# Recognizing a C_GCAxxG_C_C family protein with a helical minibinder

A surface rich in lysine and arginine poses a particular chemical problem. Its charged tips are flexible and well hydrated, while the carbon chains beneath them are greasy, so a partner must pay for displacing water with well-placed polar groups and close packing. The site studied here, on a C_GCAxxG_C_C family protein from Planctomycetota, mixed such residues with tyrosine, leucine and histidine.

Target sequence: MKSKEAVSYYRGKENFNCAQAILKAYQEDFNITDQQILEYKKFGGGKAEGGVCGALFAAKKLIHNEDISNHVEQHFSKAAGAITCREVLSLKQLSCHKCVENIAESLDEYLKGKK

Starting binder, 81 residues: GKYPPLSKKEADRVVKENPYELLEALYNFMEKKGNLSKAFYRRIISGKDRKLYNEAVAYIAYKLEYPENVVEEFFRRLRAQ

Structure prediction before any mutation:
Amino acid sequence: MKSKEAVSYYRGKENFNCAQAILKAYQEDFNITDQQILEYKKFGGGKAEGGVCGALFAAKKLIHNEDISNHVEQHFSKAAGAITCREVLSLKQLSCHKCVENIAESLDEYLKGKK
Amino acid sequence: GKYPPLSKKEADRVVKENPYELLEALYNFMEKKGNLSKAFYRRIISGKDRKLYNEAVAYIAYKLEYPENVVEEFFRRLRAQ
């Protein structure tokens, strides 16, 4: 279970954004390169496609099952009130650390079922 | 600061292009301080508490790797609504 590690990477020692924090925490599980983590800097702050939360964007890129991907999105939306960075920040239902935690918990569940 | 200041026009452009990254960093500063209230938000951006204002500007500029005047321009825009 890597959700606490993901939260610790978010603006931690290496100053990762939420997308990078997700990739870093699950780097070994998905064979993610350091270069890929660096490339995800550009998806923070609502710059991912559709303006979606960077943590959610990263998780959807890692999950190849469309039904599971949509469930993760719906679960995130229920907790945060929306899926875009702009709306999540405006609603303040979840802090950014809690958004990372929510997504990471969904990835832990996905990996547990994948075996 | 670590980065030389930008012109006012350039700083304004950076703010317009990165509003949610800047807002996220402000909320992270507030969370670090343990106070997410609207009153604390207003106290930070107003500049009336010089020590708090300077601390917030320095934190955000450091985390996002921007010149401090970008963050100051962001706060100015928040004050103007």

Every structure and outcome described here was predicted by computation, and none was measured.

The binder's helix 2 lay against target residues Y10, R86, L89, K92, C96 and H97. Binder E17 and N18 hydrogen-bonded to target K47, while binder K63 and E65 reached target R11, N15 and K41. Each mutant was compared with the parent sequence, meaning the best design up to that point.

## E21R and E31S

The mutant carrying E21R and E31S ranked far lower. In the parent sequence, these helix 2 glutamates had different roles: E21 grazed target R11 and G45, and E31 hydrogen-bonded to target H97. No reliable pose emerged for the mutant. Arginine may have been repelled by R11, and serine was probably too short to reach H97, but the two effects could not be separated.

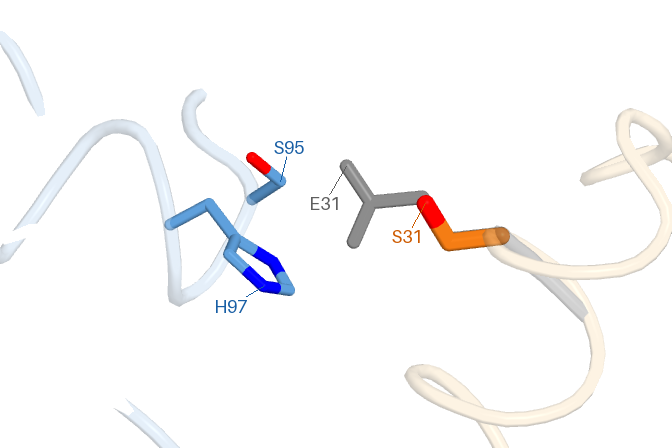
E31S near target S95 and H97, overlaid on the parent's pose, with the old side chain in gray, the new one in orange and target residues in blue. The close-ups each come from a single predicted structure, whose polar contacts are dashed; the description keeps to bonds found in a majority of the models.

## L36E

L36E was predicted to improve binding. The leucine, in a binder loop, had no lasting contact with the target, whereas the glutamate brushed target K92. An acid near that lysine may have offered some electrostatic attraction, although no salt bridge appeared. This mutant became the parent sequence.

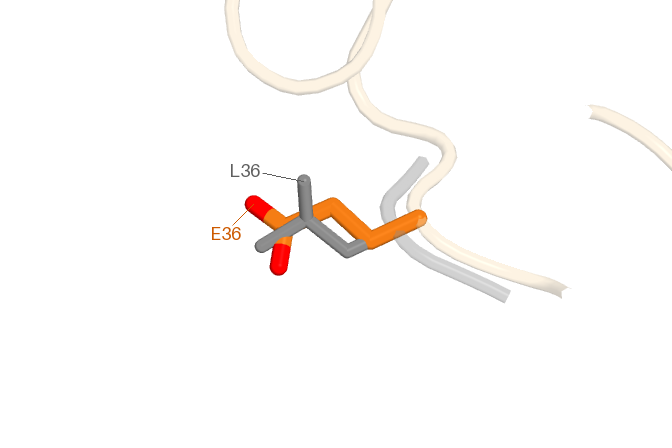
L36E, with no target residue near enough to be drawn.

## K16R

K16R left the ranking essentially unchanged. Neither side chain at this helix 1 position engaged the target steadily, and the exchange preserved the positive charge. The lysine was retained.

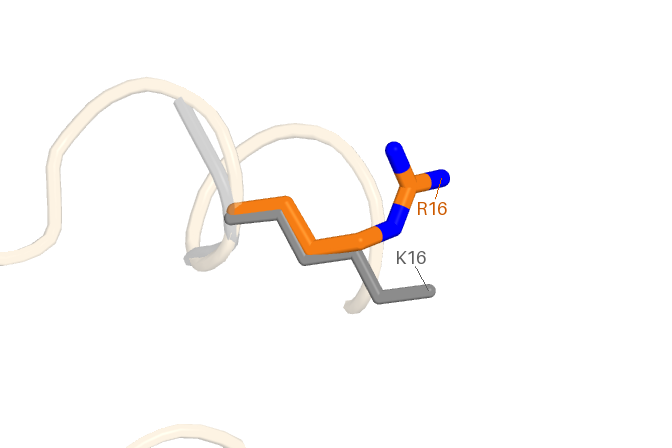
K16R, with no target residue within drawing range.

## E24Y

The predicted effect of E24Y was strongly negative. E24, in helix 2, had hydrogen-bonded to target Y10 while resting against target L89 and C96. With tyrosine, the complex could not be modelled with confidence. A bulky ring presumably could not reproduce the glutamate's combination of a slender stem and a charged, hydrogen-bonding tip.

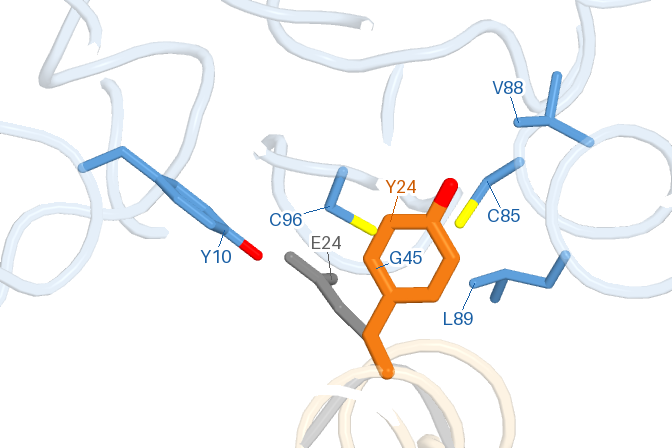
E24Y overlaid on the parent's pose, among target Y10, G45, C85, V88, L89 and C96.

## Y62D and E68D

Together, Y62D and E68D ranked higher. Position 62, in helix 4, only skimmed target N15 before and after, and position 68, in helix 5, made no steady contact in either form. The contacts therefore did not explain the gain, though added negative charge may have suited the basic site. Both mutations joined L36E in the parent sequence.

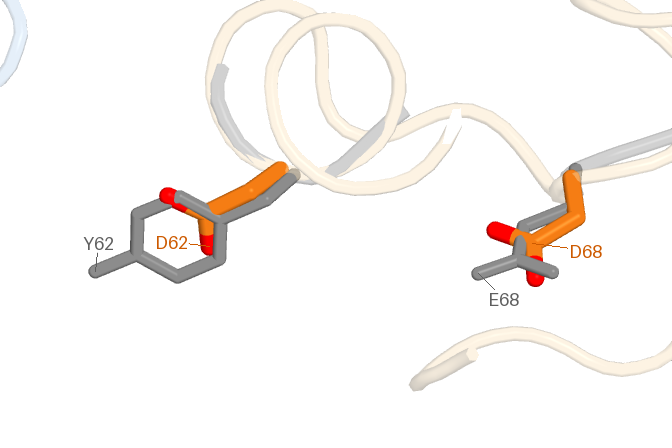
Y62D and E68D, with no target residue close enough to appear.

## Y20W and E31T

Combining Y20W with E31T was predicted to impair binding severely. In helix 2, Y20 had rested on target R86, and tryptophan extended that packing to target L89. Threonine at 31, however, gave up the hydrogen bond to target H97. The missing bond was a plausible cause, but the larger ring could also have been at fault.

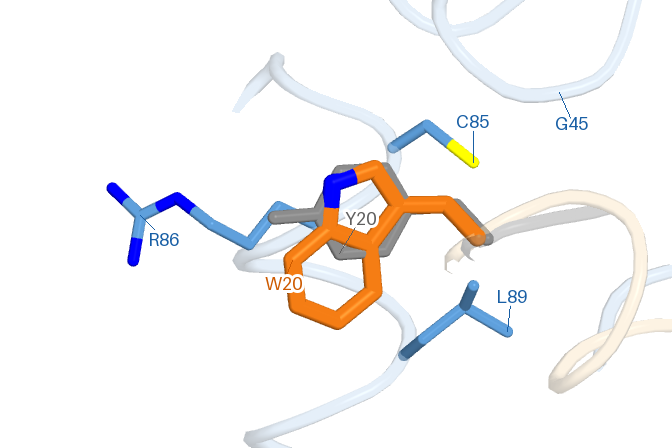
Y20W beside target G45, C85, R86 and L89.

## K63R

K63R ranked much lower. This helix 4 residue hydrogen-bonded to target N15 through its own backbone, and arginine preserved that bond. Binder Y20 even gained packing against target L89, as did binder E21 against target G45. Nothing in these contacts accounted for the drop, which showed that conserving charge did not guarantee a harmless mutation.

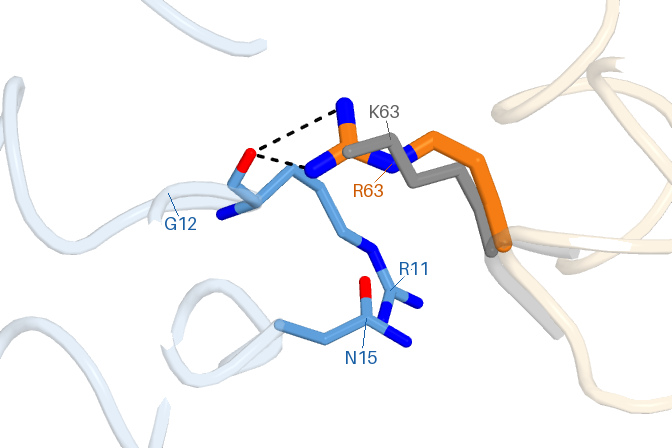
K63R with target R11, G12 and N15.

## Y27I and N28M

For Y27I with N28M, the predicted effect was sharply negative. In helix 2, Y27 had lain across target L89 and K92, and N28 had both packed against and hydrogen-bonded to target Y10. The mutant yielded no dependable pose. It had lost a broad aromatic face and a polar amide at once, and either loss might have been responsible.

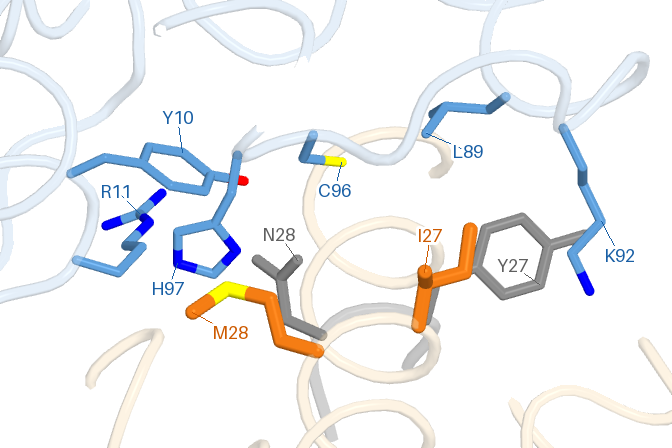
Y27I and N28M amid target Y10, R11, L89, K92, C96 and H97.

## D62K and L64F

The D62K and L64F mutant ranked about level with the parent sequence. In helix 4, lysine at 62 lost the faint contact with target N15, while phenylalanine at 64 settled against target R11, which leucine had only grazed. Binder K63 also packed on R11 and hydrogen-bonded to its backbone, but binder N28 stopped packing on target Y10. Gains and losses may have cancelled, and neither mutation was kept.

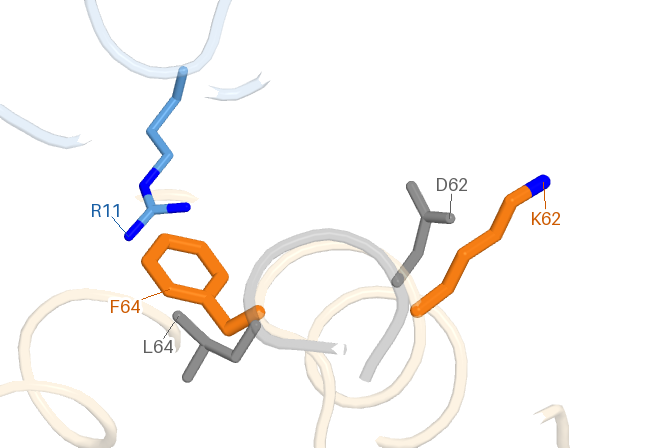
D62K and L64F, shown with target R11.

## E21D and E24N

E21D paired with E24N ranked far below the parent sequence. Both mutations shortened helix 2 side chains, and no trustworthy pose was found. E21 had only lightly touched target R11 and G45, so the likelier cause was E24N, which removed charge and reach from the residue lying against target Y10, L89 and C96.

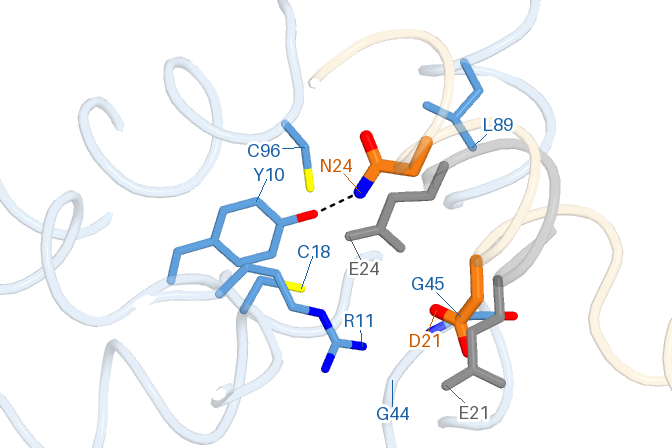
E21D and E24N overlaid on the parent's pose, with target Y10, R11, C18, G44, G45, L89 and C96.

## N28L

N28L was predicted to impair binding. Leucine still packed against target Y10 and reached target R11 as well, but it could not form the asparagine's hydrogen bond to Y10. Since the two side chains are similar in size, the result suggested that the polar bond was worth more than the added nonpolar contact.

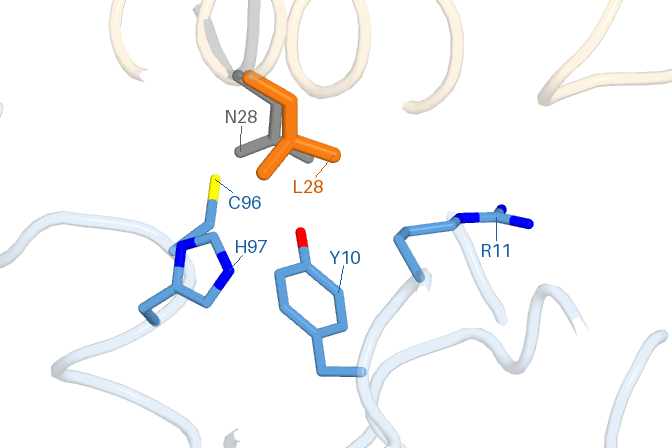
N28L near target Y10, R11, C96 and H97.

## E21M

The predicted effect of E21M was roughly neutral. Methionine packed against target G45, replacing the glutamate's glancing contacts with that residue and target R11. A charge at binder position 21 thus appeared dispensable in this parent sequence, but with no advantage from the change, E21 stayed.

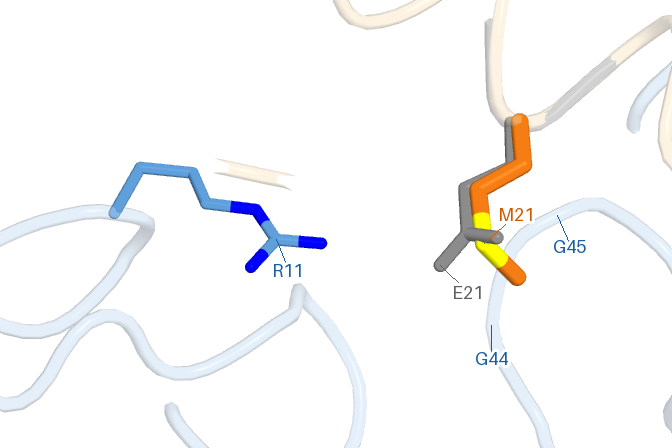
E21M beside target R11, G44 and G45.

## N28E

With N28E, the ranking fell steeply, and the binder no longer adopted a confident pose. Glutamate is longer than asparagine and, when ionized, cannot donate a hydrogen bond. It would also have sat one helical turn from binder E24. Taken with N28L, this suggested that the position beside target Y10 preferred a small, neutral amide, despite the basic surroundings.

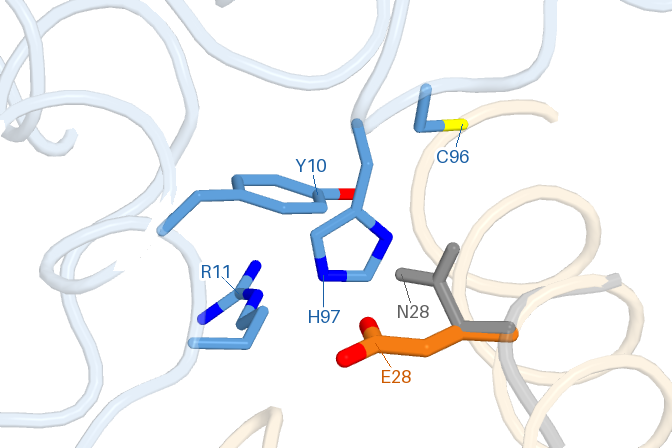
N28E with target Y10, R11, C96 and H97.

## D62E and K63N

D62E together with K63N ranked lower. Position 62 still skimmed target N15, and the backbone of position 63 still hydrogen-bonded to it, leaving the decline unexplained by contacts. The result fitted a preference for lysine at 63, as K63R had, although D62E may have contributed.

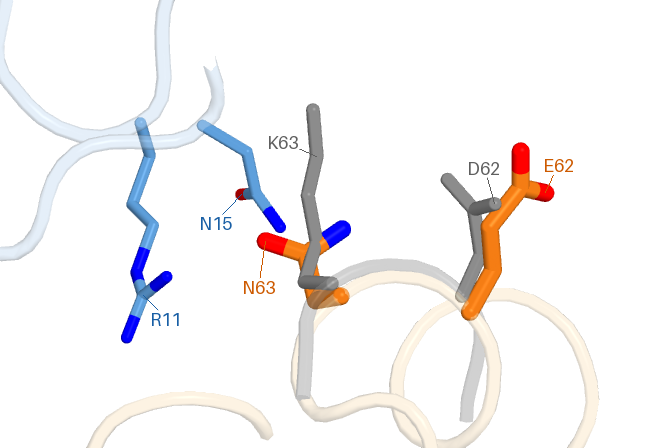
D62E and K63N, shown with target R11 and N15.

## E24L and K63I

The predicted effect of E24L with K63I was heavily negative, and no reliable complex was obtained. Leucine might have suited target L89 and C96, but it could not replace the glutamate's hydrogen bond to target Y10. Isoleucine displaced the lysine whose backbone had bonded to target N15. Each position had already proved sensitive on its own, so neither could be singled out.

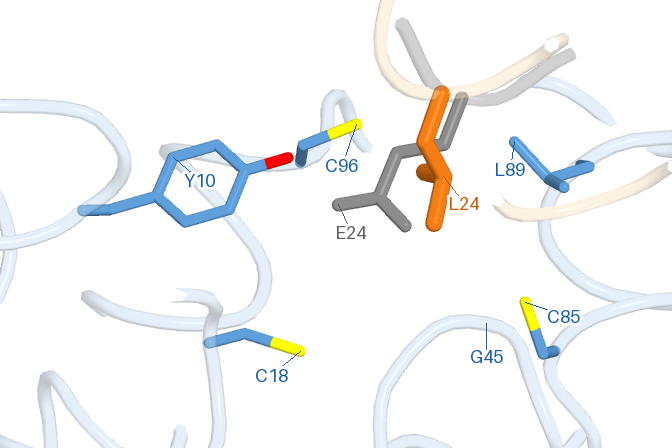
E24L among target Y10, C18, G45, C85, L89 and C96.

## A25L

A25L ranked higher than the parent sequence. The alanine in helix 2 had made no steady target contact, whereas leucine packed against target R11. Binder E24 gained a salt bridge to R11 and packing on target Y10, while losing its packing on target L89. Binder E65 added a hydrogen bond to target N15. The leucine may have steadied the flexible arginine where nearby acids could pair with it. A25L was carried into the parent sequence.

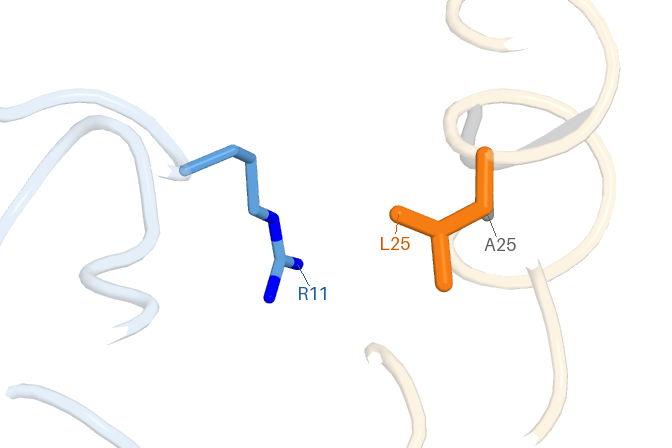
A25L beside target R11.

## E21D and E31Q

The combination of E21D and E31Q was predicted to impair binding. In the new parent sequence, E21 formed a salt bridge with target R11. The shorter aspartate instead paired with target K47 and hydrogen-bonded to the backbone of target G45. Glutamine at 31 lost the hydrogen bond to target H97, merely brushing it and S95. Binder Y20 gained packing on target L89, but binder E65 lost its bond to target N15. The new contacts apparently failed to repay the old, and either mutation could have been the cause.

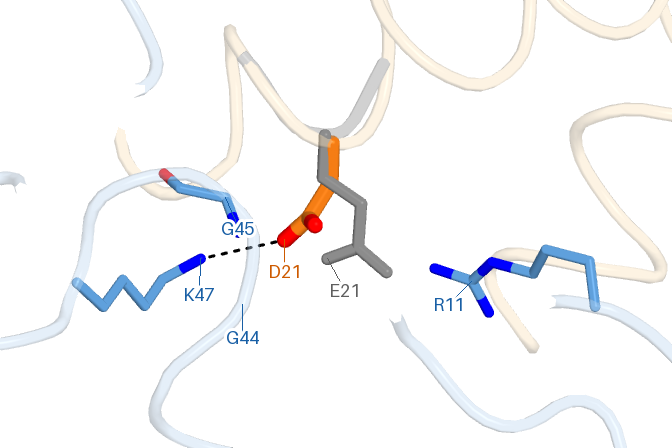
E21D with target R11, G44, G45 and K47.

## Y20I

Y20I made no appreciable difference to the ranking. Isoleucine kept the tyrosine's packing against target G45 and R86 and added target C85. Binder E31 gained a hydrogen bond to target S95, while binder E24 lost its packing on target Y10. An aromatic ring seemed unnecessary here, but the mutation brought no gain and was not adopted.

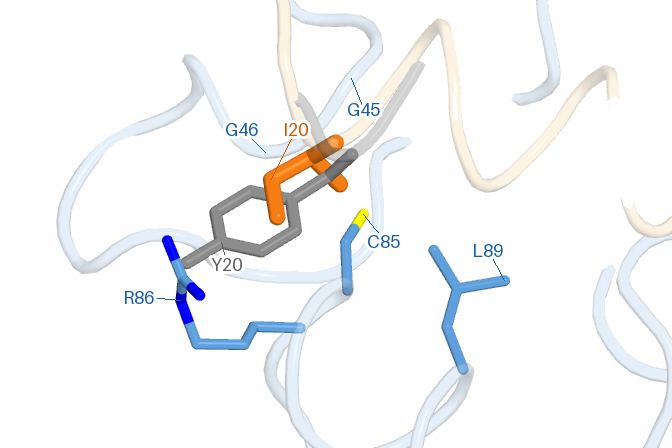
Y20I near target G45, G46, C85, R86 and L89.

## The resulting design

The best design carried A25L, L36E, Y62D and E68D. It ranked far higher than the starting binder, and its interface was predicted with confidence.

Final sequence: GKYPPLSKKEADRVVKENPYELLELLYNFMEKKGNESKAFYRRIISGKDRKLYNEAVAYIADKLEYPDNVVEEFFRRLRAQ

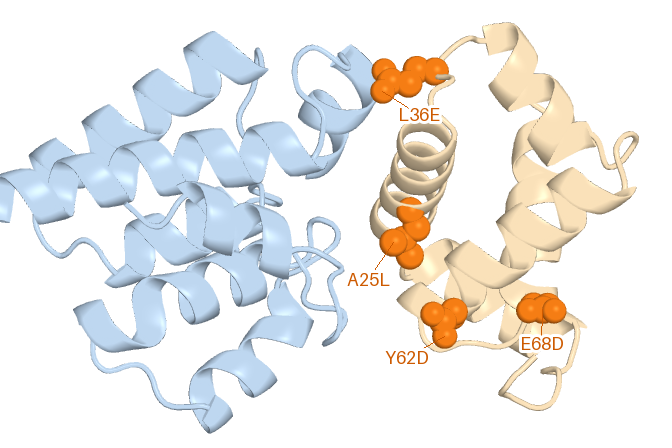
The whole final complex, with the target in pale blue, the binder in pale orange and the side chains that differ from the start as orange spheres.

## What the target wanted from a binder

The predictions favored an interface built on helix 2, with glutamate at binder position 24 and asparagine at 28 both hydrogen-bonding to target Y10. Beside them, target R11 was best served by leucine at 25 for packing, with E21 and E24 supplying salt bridges. Binder L23 and Y27 covered target L89, and Y27 also lay against target K92. Position 20 accepted tyrosine or isoleucine against target G45 and R86. Glutamate at 31, bonded to target H97, appeared worth keeping, though it was never mutated alone.

Outside that helix, binder E17 and N18 held target K47, and binder E65 engaged target K41 and N15. Lysine was favored at 63, for reasons the contacts did not reveal. Acids were accepted at the margins, with glutamate favored at 36 and aspartates favored as a pair at 62 and 68.

The predictions argued against replacing E24, making position 28 nonpolar or acidic, and exchanging K63 even for arginine. Added packing was favored where it left the existing hydrogen bonds intact, and no mutant that gave up a bond to target Y10 or H97 matched its parent sequence.